The target is a DUF1684 domain-containing protein from a Chloroflexia bacterium.

Target sequence: MTDAPTKLDGFRQRKDVFFKEHAQSPLSDAQKIVFTHLNYFPENADLRLALDIDTAGEGIGEEVTIGTVSGEAKQYVRAGRVHFEVERQPVSLTVFKEQTRGNYFVPFRDTTAGQETYEVGRYLEPKLLPDGRLSMDFNLVYNPYCAYNTGWACPIPPFENVVKAPIRAGETLPNLPKDERPVH

Starting binder: RKKFYLISEKELERLYRQFGLNEKEQEALIEFVEEFEEEGDEEDPEWIYEFISQILGMIKRSR

A model of the two together, with the target as the first chain:
Amino acid sequence: MTDAPTKLDGFRQRKDVFFKEHAQSPLSDAQKIVFTHLNYFPENADLRLALDIDTAGEGIGEEVTIGTVSGEAKQYVRAGRVHFEVERQPVSLTVFKEQTRGNYFVPFRDTTAGQETYEVGRYLEPKLLPDGRLSMDFNLVYNPYCAYNTGWACPIPPFENVVKAPIRAGETLPNLPKDERPVH
Amino acid sequence: RKKFYLISEKELERLYRQFGLNEKEQEALIEFVEEFEEEGDEEDPEWIYEFISQILGMIKRSR
């Protein structure tokens, strides 16, 4: 009898294939040669959440300019905020979206940054559930492409999404040789 | 030549619009989807859509 992969394992296995083989991967050719798999925290069921979106706060519905690692700026709207707990500590994150599209985007930086995880921060893209809540599964948190190479315009988490708790779920630092070549 | 996808043509067209894919990127997405339908056809269709959506999001956020 063999262990069957979970759905998350299957998702991650497909992502490894994308990173190693696909032209749209952030990896250089040299990195692809040595790449085997992405790294993650152990799956954390306590951080697989479905949360109400709070639209009552300051700045909700307003346009926001978010800076990027390249110095470019990108335009977003504050769609709302989510509230939850990490290790019994209250945490809030602003959920952004683009002006013309309904895709939700949560750039954030937690206390793992610069230790277990990429120093600039990580991303989550919540999904709207049929009941109106947001699916906030932090096991799906991913590194910006900037964690792998330079030359990308990755949004820097705004200060309001710098949280003082350790969100130990999702992608961690890659186990790859550094590659400083620009990627276009 | 093309086979039925776990993702409908309408869902693919929605992804094209949502992420602003040019013709070359659309072709790459089709190849990618075809690979998954061969490999993950016993998988949950929601997971395949979620995966493709994350890949496109990763690309978009970095562009």
């Amino acid at each position: 009898m063999t262990d069957a992969p979970t759905k998350l394992d299957g998702f991650r296995q497909r992502k490894d294939v994308f990173f190693k083989e696909h032209a749209q991967s952030p990896l250089s050719d040299a990195q692809k040669i040595v790449f085997t798999h992405l790294n993650y925290f152990p799956e954390n069921a306590d951080l697989r959440l479905a949360l109400d979106i709070d639209t009552a706060g300051e700045g909700i519905g307003e346009e926001v300019t978010i800076g990027t690692v390249s110095g470019e700026a990108k335009q977003y709207v504050r769609a709302g905020r989510v509230h939850f707990e990490v290790e019994r500590q209250p945490v809030s994150l602003t959920v952004f979206k683009e002006q013309t599209r309904g895709n939700y985007f949560v750039p954030f930086r937690d206390t793992t940054a610069g230790q277990e995880t990429y120093e600039v921060g990580r991303y989550l893209e919540p999904k709207l559930l049929p009941d109106g809540r947001l699916s906030m599964d932090f096991n799906l948190v991913y590194n910006p492409y900037c964690a792998y190479n330079t030359g990308w315009a990755c949004p820097i988490p705004p200060f309001e999404n710098v949280v003082k708790a350790p969100i130990r779920a999702g992608e961690t630092l890659p186990n790859l040789p550094k590659d400083e070549r620009p990627v276009h | 030549r093309k086979k039925f996808y776990l993702i409908s043509e309408k869902e693919l067209e929605r992804l094209y619009r949502q992420f602003g894919l040019n013709e070359k990127e659309q072709e790459a997405l089709i190849e990618f989807v075809e690979e998954f339908e061969e490999e993950g056809d016993e998988e949950d269709p929601e997971w395949i859509y979620e995966f493709i959506s994350q890949i496109l999001g990763m690309i978009k956020r970095s562009r």

All the structures and binding effects here are computed, so however plausible they look, none has been measured.

The first variant is Arg61Trp/Ser62Asp, in the binder's third helix. Arg61 forms salt bridges with the target's Glu98 and Glu125 and rests against Phe105 and Tyr123, while Ser62 sits against Tyr145 and Trp152. The variant comes out behind the start in the prediction. Trp61 holds on only to Phe105, and Asp62 hardly reaches the target. Losing the charge pairs and putting a carboxylate beside aromatic rings could both contribute.

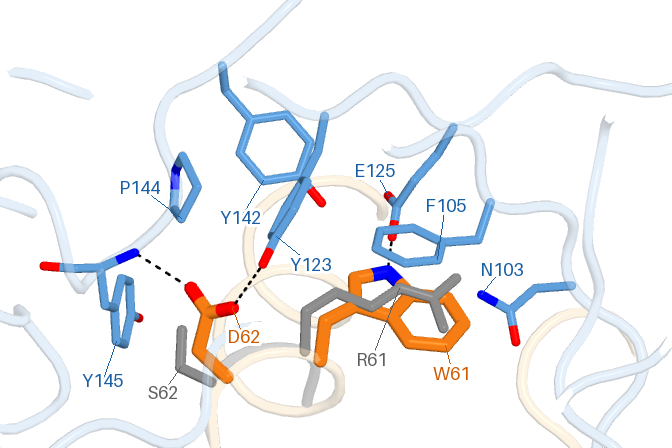
Arg61Trp/Ser62Asp near the target's Phe105, Tyr123, Glu125 and Tyr145, with old side chains in gray, new ones in orange and target residues in blue. Only one of the repeated predictions is pictured each time, with dashes for its possible hydrogen bonds; the description keeps to bonds found in a majority of the models.

In Glu39Trp/Glu43Asp, the second helix's Glu39 only grazes the target's Arg14, and Glu43, in the following loop, has no lasting contact. Predicted affinity is essentially unchanged, so the start remains the running best. Trp39 lies against the target's Arg14 and Val17, and Asp43 pairs with that arginine. These contacts may be too exposed to water to count for much.

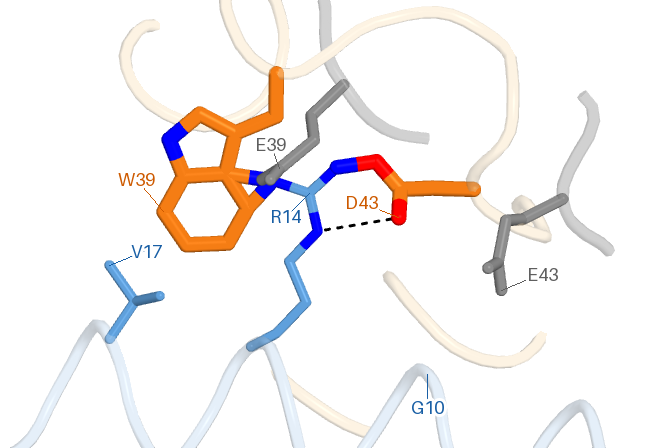
Glu39Trp/Glu43Asp with the target's Gly10, Arg14 and Val17.

Glu43Tyr/Gly57Ala changes the same loop residue along with a third-helix glycine that skims the target's Glu125 and Tyr142. It ranks higher and becomes the running best. Ala57 now rests against Glu125, while Tyr43 brushes the target's Gly10 and Arg14. Alanine may fill a small gap and steady the helix, though its share can't be separated from the tyrosine's.

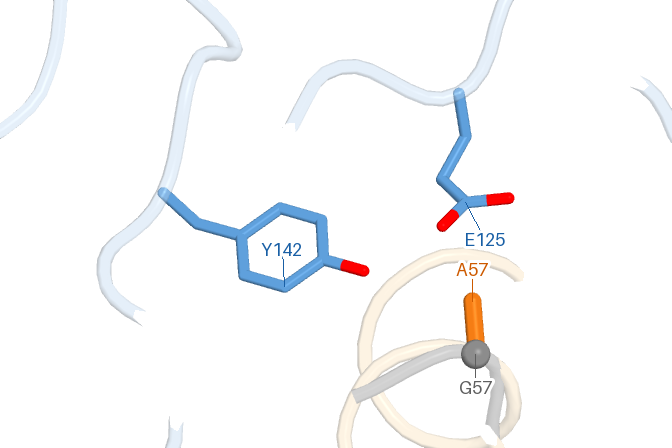
Gly57Ala beside the target's Glu125 and Tyr142.

Phe36Ile replaces a second-helix ring that leans on the target's Arg14. This is predicted to improve binding and is carried forward. Ile36 touches the same arginine, while the binder's Glu46 gains a salt bridge to the target's Lys7 and its Glu50 meets Phe11. The smaller side chain may let the neighboring helix settle more closely.

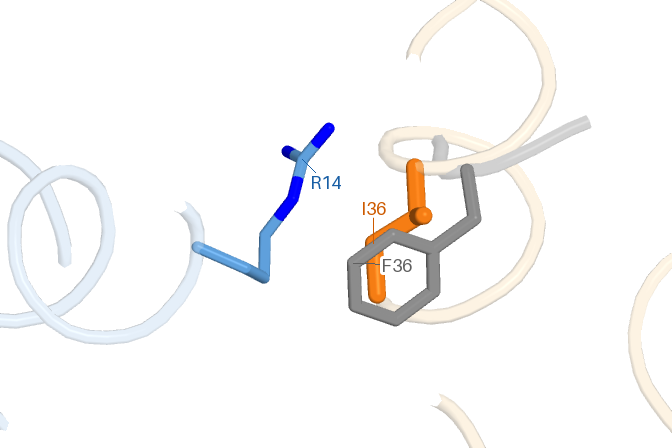
Phe36Ile next to the target's Arg14.

Next is Gln18Lys/Ser53Glu/Ile55Val. In the first helix, Gln18 contacts the target's Asn103. In the third, Ser53 has no regular partner and Ile55 meets the target's Phe18. The prediction is level with the running best, and nothing is kept. Lys18 and Val55 retain the old contacts. Glu53 and Glu50 both pair with the target's Lys127, but the salt bridge from Glu46 to Lys7 goes, so gains and losses may cancel.

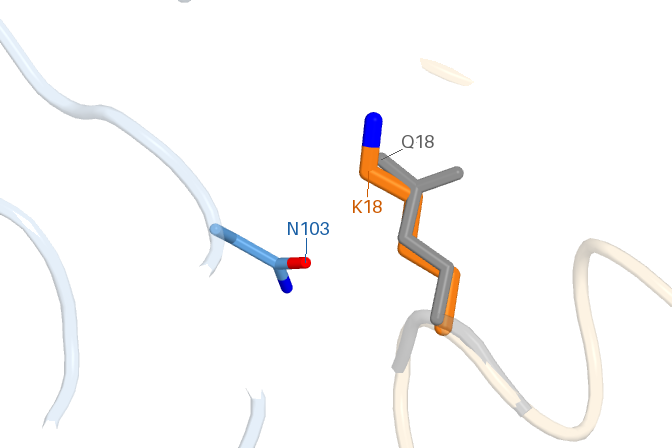
Gln18Lys beside the target's Asn103.

Arg14Lys/Trp47Val/Arg61His involves the binder's own Arg14, which makes no steady contact, and Trp47, which covers the target's Lys7, Gly10, Phe11 and Arg14. It also removes the arginine that bridges Glu98 and Glu125. The variant ranks about the same and is set aside. Lys14 stays off the interface, and Val47 still reaches Lys7 and Phe11. His61 keeps Phe105 and hydrogen-bonds to Tyr76 and Glu125, which may partly replace the salt bridges, though a benefit from valine could also mask a cost.

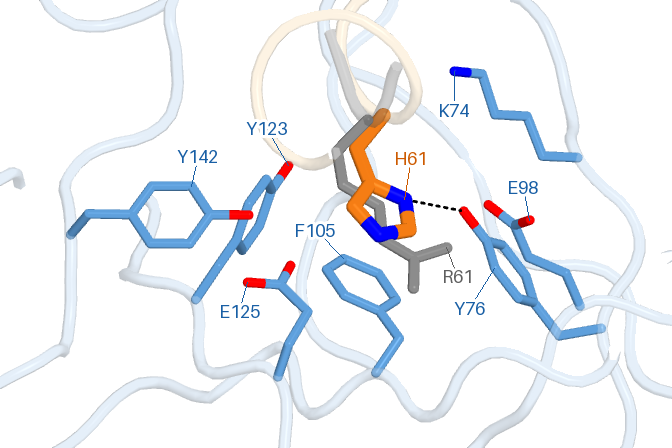
Arg61His among the target's Tyr76, Glu98, Phe105 and Glu125.

Phe32Ser/Ile36Glu/Arg61Met alters Phe32, which lies against the target's Phe18 and His22, along with Ile36 over Arg14 and the charged Arg61. Predicted affinity falls sharply. Ser32 makes only glancing contact, and Glu36 has no stable partner. Met61 touches the target's Phe105, Tyr123 and Pro155 but cannot form salt bridges. The likely cause is losing the second helix's hydrophobic contacts and the charge pairing at 61 together.

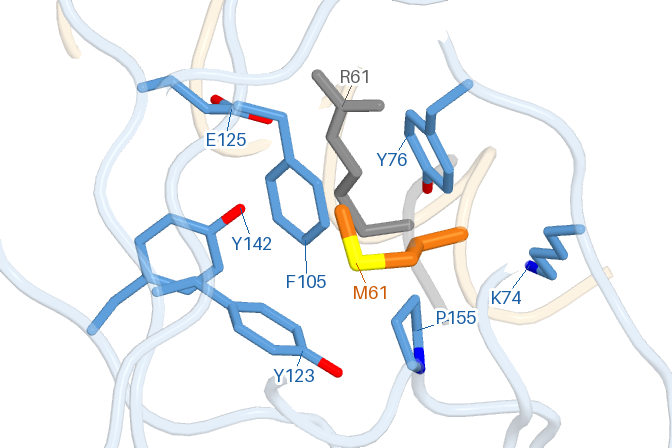
Arg61Met with the target's Phe105, Tyr123, Glu125 and Pro155.

With Ile36Met/Glu39Asp/Glu46Ala, the starting contacts are Ile36 against the target's Arg14, Glu39 now salt-bridged to that arginine, and Glu46 paired with Lys7. Predicted binding holds steady, and the running best stands. Met36 and Asp39 preserve the Arg14 contacts, while Ala46 loses its partner. This suggests that position 36 accepts another aliphatic side chain and that the Glu46 bridge is dispensable.

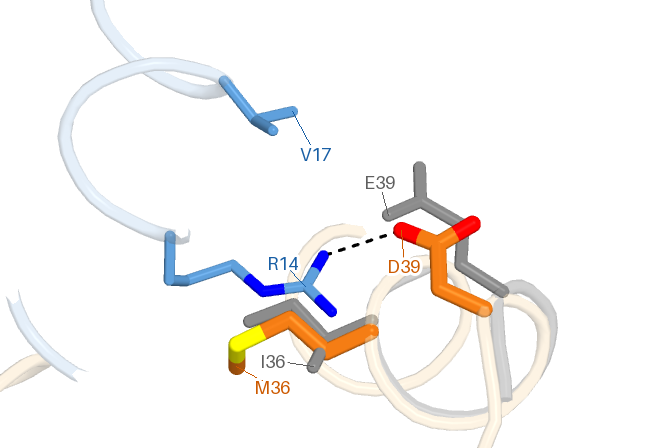
Ile36Met and Glu39Asp by the target's Arg14 and Val17.

Asp44Asn/Phe51Val changes a loop residue touching the target's Lys7 and a third-helix ring set against Phe11, Arg14 and Lys15. It is predicted to impair binding. Asn44 drifts out of contact, and Val51 keeps the same neighbors with a much smaller side chain. Valine probably fills this space less well, although removing the negative charge near Lys7 may also matter.

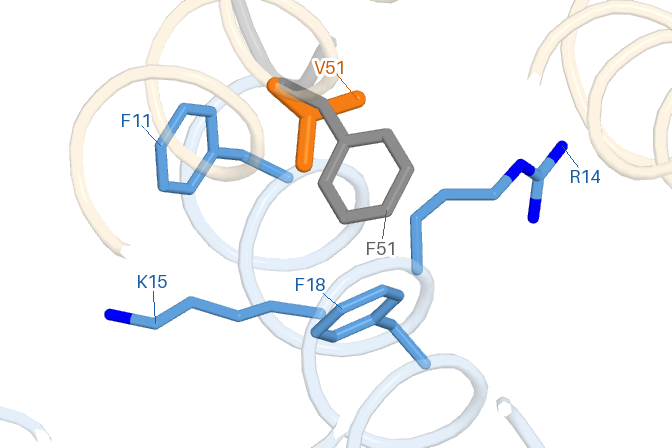
Phe51Val facing the target's Phe11, Arg14, Lys15 and Phe18.

Glu39Asp/Glu50Asn shortens the acid paired with the target's Arg14 and replaces Glu50, which lies along Phe11 and Leu140. It comes out even in the prediction and is not adopted. Asp39 keeps the salt bridge, while Asn50 just skims Phe11 and Lys127. Several other contacts loosen too, including the hydrogen bond from the binder's Gln54 to the target's Lys15, so the contacts don't readily explain the tie.

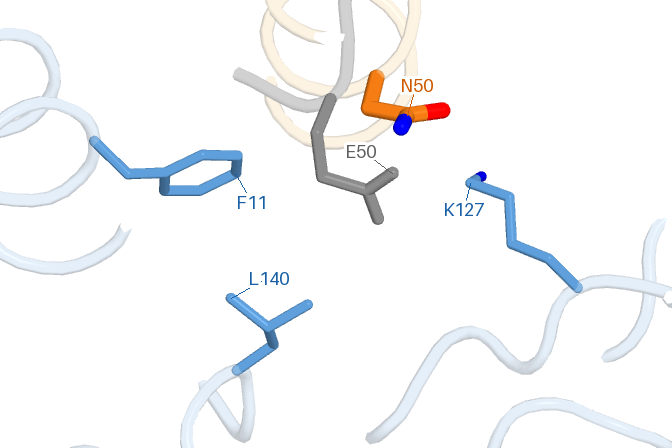
Glu50Asn near the target's Phe11, Lys127 and Leu140.

Glu39Gln neutralizes a side chain that pairs with the target's Arg14 but also sits near its like-charged Glu21. The ranking hardly moves, and Glu39 stays. Gln39 only brushes the target's Val17. Attraction and repulsion may have been roughly balanced, or both may be weak at this position.

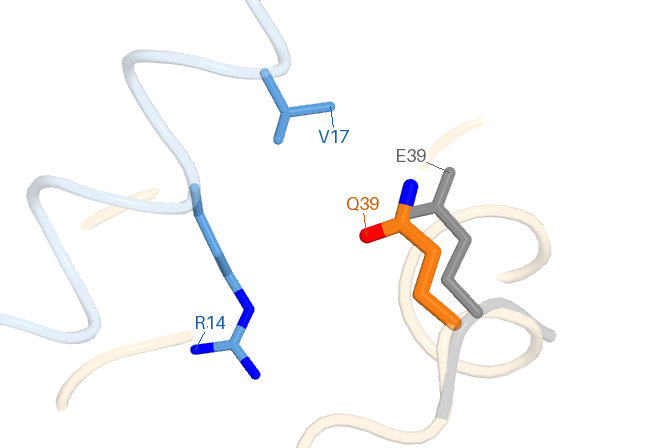
Glu39Gln with the target's Arg14 and Val17.

Glu50Asp/Arg61Met again changes the acid lying along the target's Phe11 and Leu140, together with the arginine paired to Glu98 and Glu125. This variant ranks lower. Asp50 turns to form a salt bridge with Lys127, and Met61 keeps the aromatic contacts without the charge pairs. Since asparagine was tolerated at 50, Met61 is the likelier cause, though it isn't tested alone.

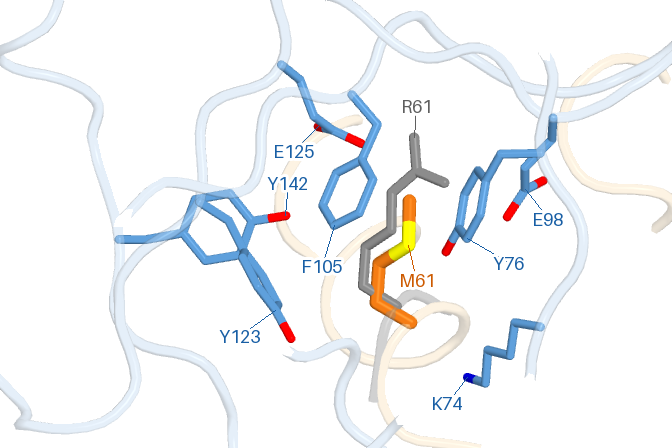
Arg61Met among the target's Glu98, Phe105, Tyr123 and Glu125.

In Gln54Val/Ser62Trp, the original glutamine touches the target's Phe11 and Tyr142 and hydrogen-bonds to Lys15 and the Leu140 backbone. Ser62 nestles against Tyr145 and Trp152, with hydrogen bonds to the backbone of Tyr145 and Ala153. The variant comes out far behind in the prediction. Val54 retains only Phe11. Trp62 spreads from Tyr142 to Cys154 but loses the hydrogen bonds, and the binder's Ile59 leaves Tyr145. The bulky ring may displace the helix end, compounding the loss of glutamine's polar contacts.

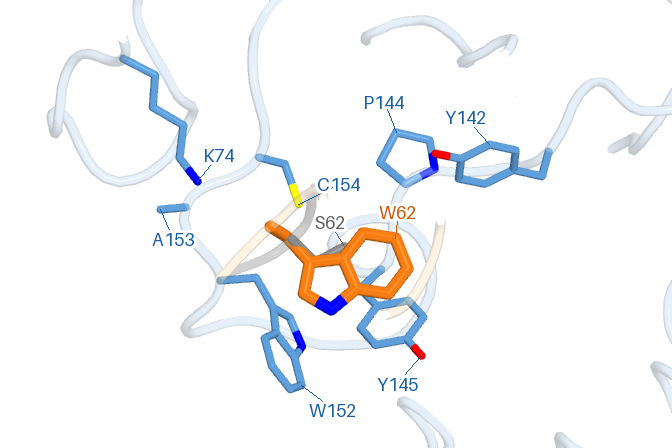
Ser62Trp with the target's Tyr142, Pro144, Tyr145, Trp152 and Cys154.

Trp47Val/Ser62Ala shrinks the ring covering the target's Lys7, Gly10, Phe11 and Arg14, and removes the serine hydroxyl beside Tyr145. Predicted affinity rises, making this the running best. Val47 keeps Lys7 and Phe11, and the binder's Phe51 now reaches the target's Phe18. Ala62 stays against Tyr145 and Trp152 and preserves the backbone hydrogen bond to Ala153. A methyl group plausibly suits this aromatic niche, but either mutation could supply the gain.

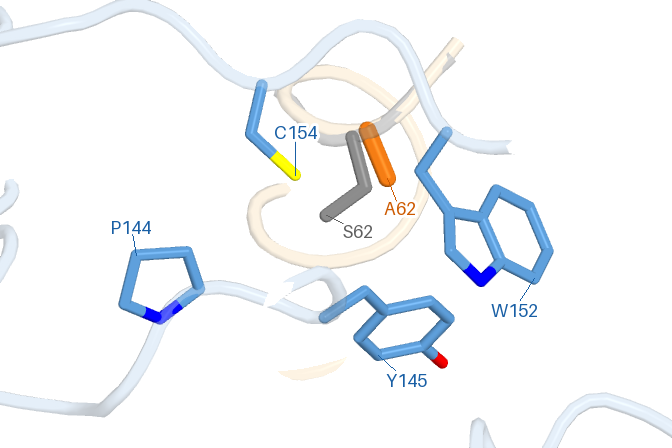
Ser62Ala beside the target's Pro144, Tyr145, Trp152 and Cys154.

Phe19Leu/Ile59Val trims the binder's Phe19, in light contact with the target's Arg101 and Asn103, and Ile59, which rests on Gln24 and Tyr145. The pair is predicted to impair binding severely. Leu19 only grazes Asn103, Val59 nearly loses both partners, and the binder's Gln18 lets go of Asn103. Isoleucine's extra reach may be needed, and Phe19 may support the binder's own fold, but the contacts only partly explain so large a drop.

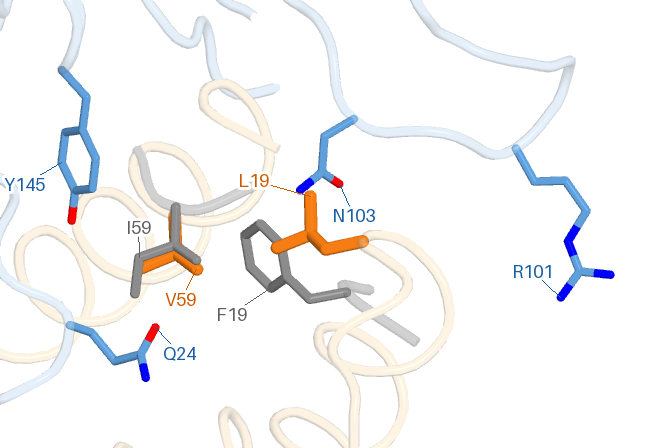
Phe19Leu/Ile59Val near the target's Gln24, Arg101, Asn103 and Tyr145.

Phe32Tyr/Ser53Glu/Arg63Gln changes the ring against the target's Phe18 and His22, a serine just within reach of Lys127, and the terminal arginine, whose backbone hydrogen-bonds to Lys74. It comes out ahead in the prediction and is kept. Tyr32 retains the ring contacts and adds a hydrogen bond to the target's Arg14. Glu53 pairs with Lys127, and Gln63 keeps the backbone bond while removing a positive charge near Lys74. All could help, though Glu53 also appeared in a variant that merely tied.

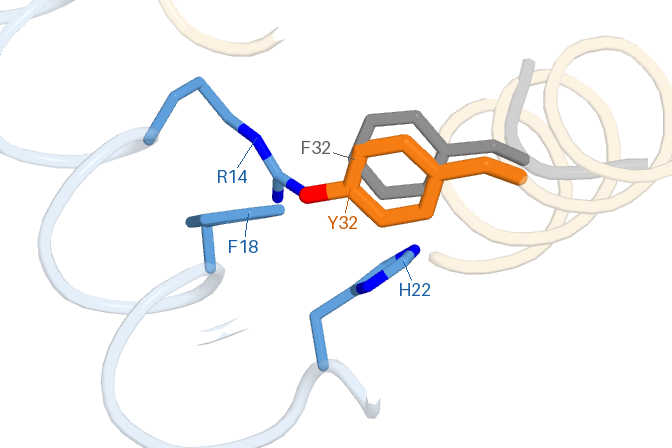
Phe32Tyr with the target's Arg14, Phe18 and His22.

That variant is the best overall, combining Phe32Tyr/Phe36Ile/Glu43Tyr/Trp47Val/Ser53Glu/Gly57Ala/Ser62Ala/Arg63Gln. It ranks far above the start, and its interface is predicted with confidence.

Final binder: RKKFYLISEKELERLYRQFGLNEKEQEALIEYVEEIEEEGDEYDPEVIYEFIEQILAMIKRAQ

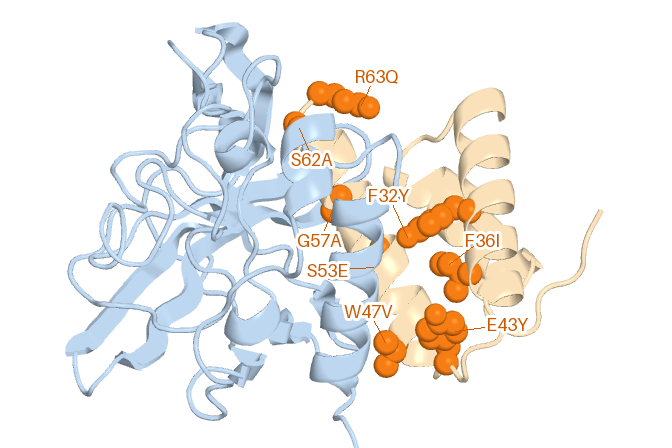
The final complex, with the target in pale blue, the binder in pale orange and the side chains that differ from the start as orange spheres.

Against this target, the predictions favor a third helix that carries most of the interface. It presents Phe51 to the target's Phe11, Arg14, Lys15 and Phe18, Gln54 to hydrogen-bond with Lys15 and the Leu140 backbone, and Met58 and Ile59 to cover Tyr145. Arg61 suits the site where the target's Glu98 and Glu125 flank aromatic rings, with histidine a possible substitute. Small nonpolar residues fit at binder positions 47, 57 and 62.

On the second helix, the predictions favor an aromatic residue at 32 and an aliphatic one at 36, with Tyr32 and the loop's Tyr43 hydrogen-bonding to the target's Arg14. Acids at binder positions 44 and 53 complement the target's Lys7 and Lys127, while those at 39, 46 and 50 appear more negotiable.

The changes to avoid are methionine or tryptophan at 61, bulk or negative charge at 62, polar replacements at 32 and 36, and smaller side chains at 19, 51, 54 and 59. Each of these appears only alongside other mutations, so the predictions argue against those combinations more firmly than against any single change.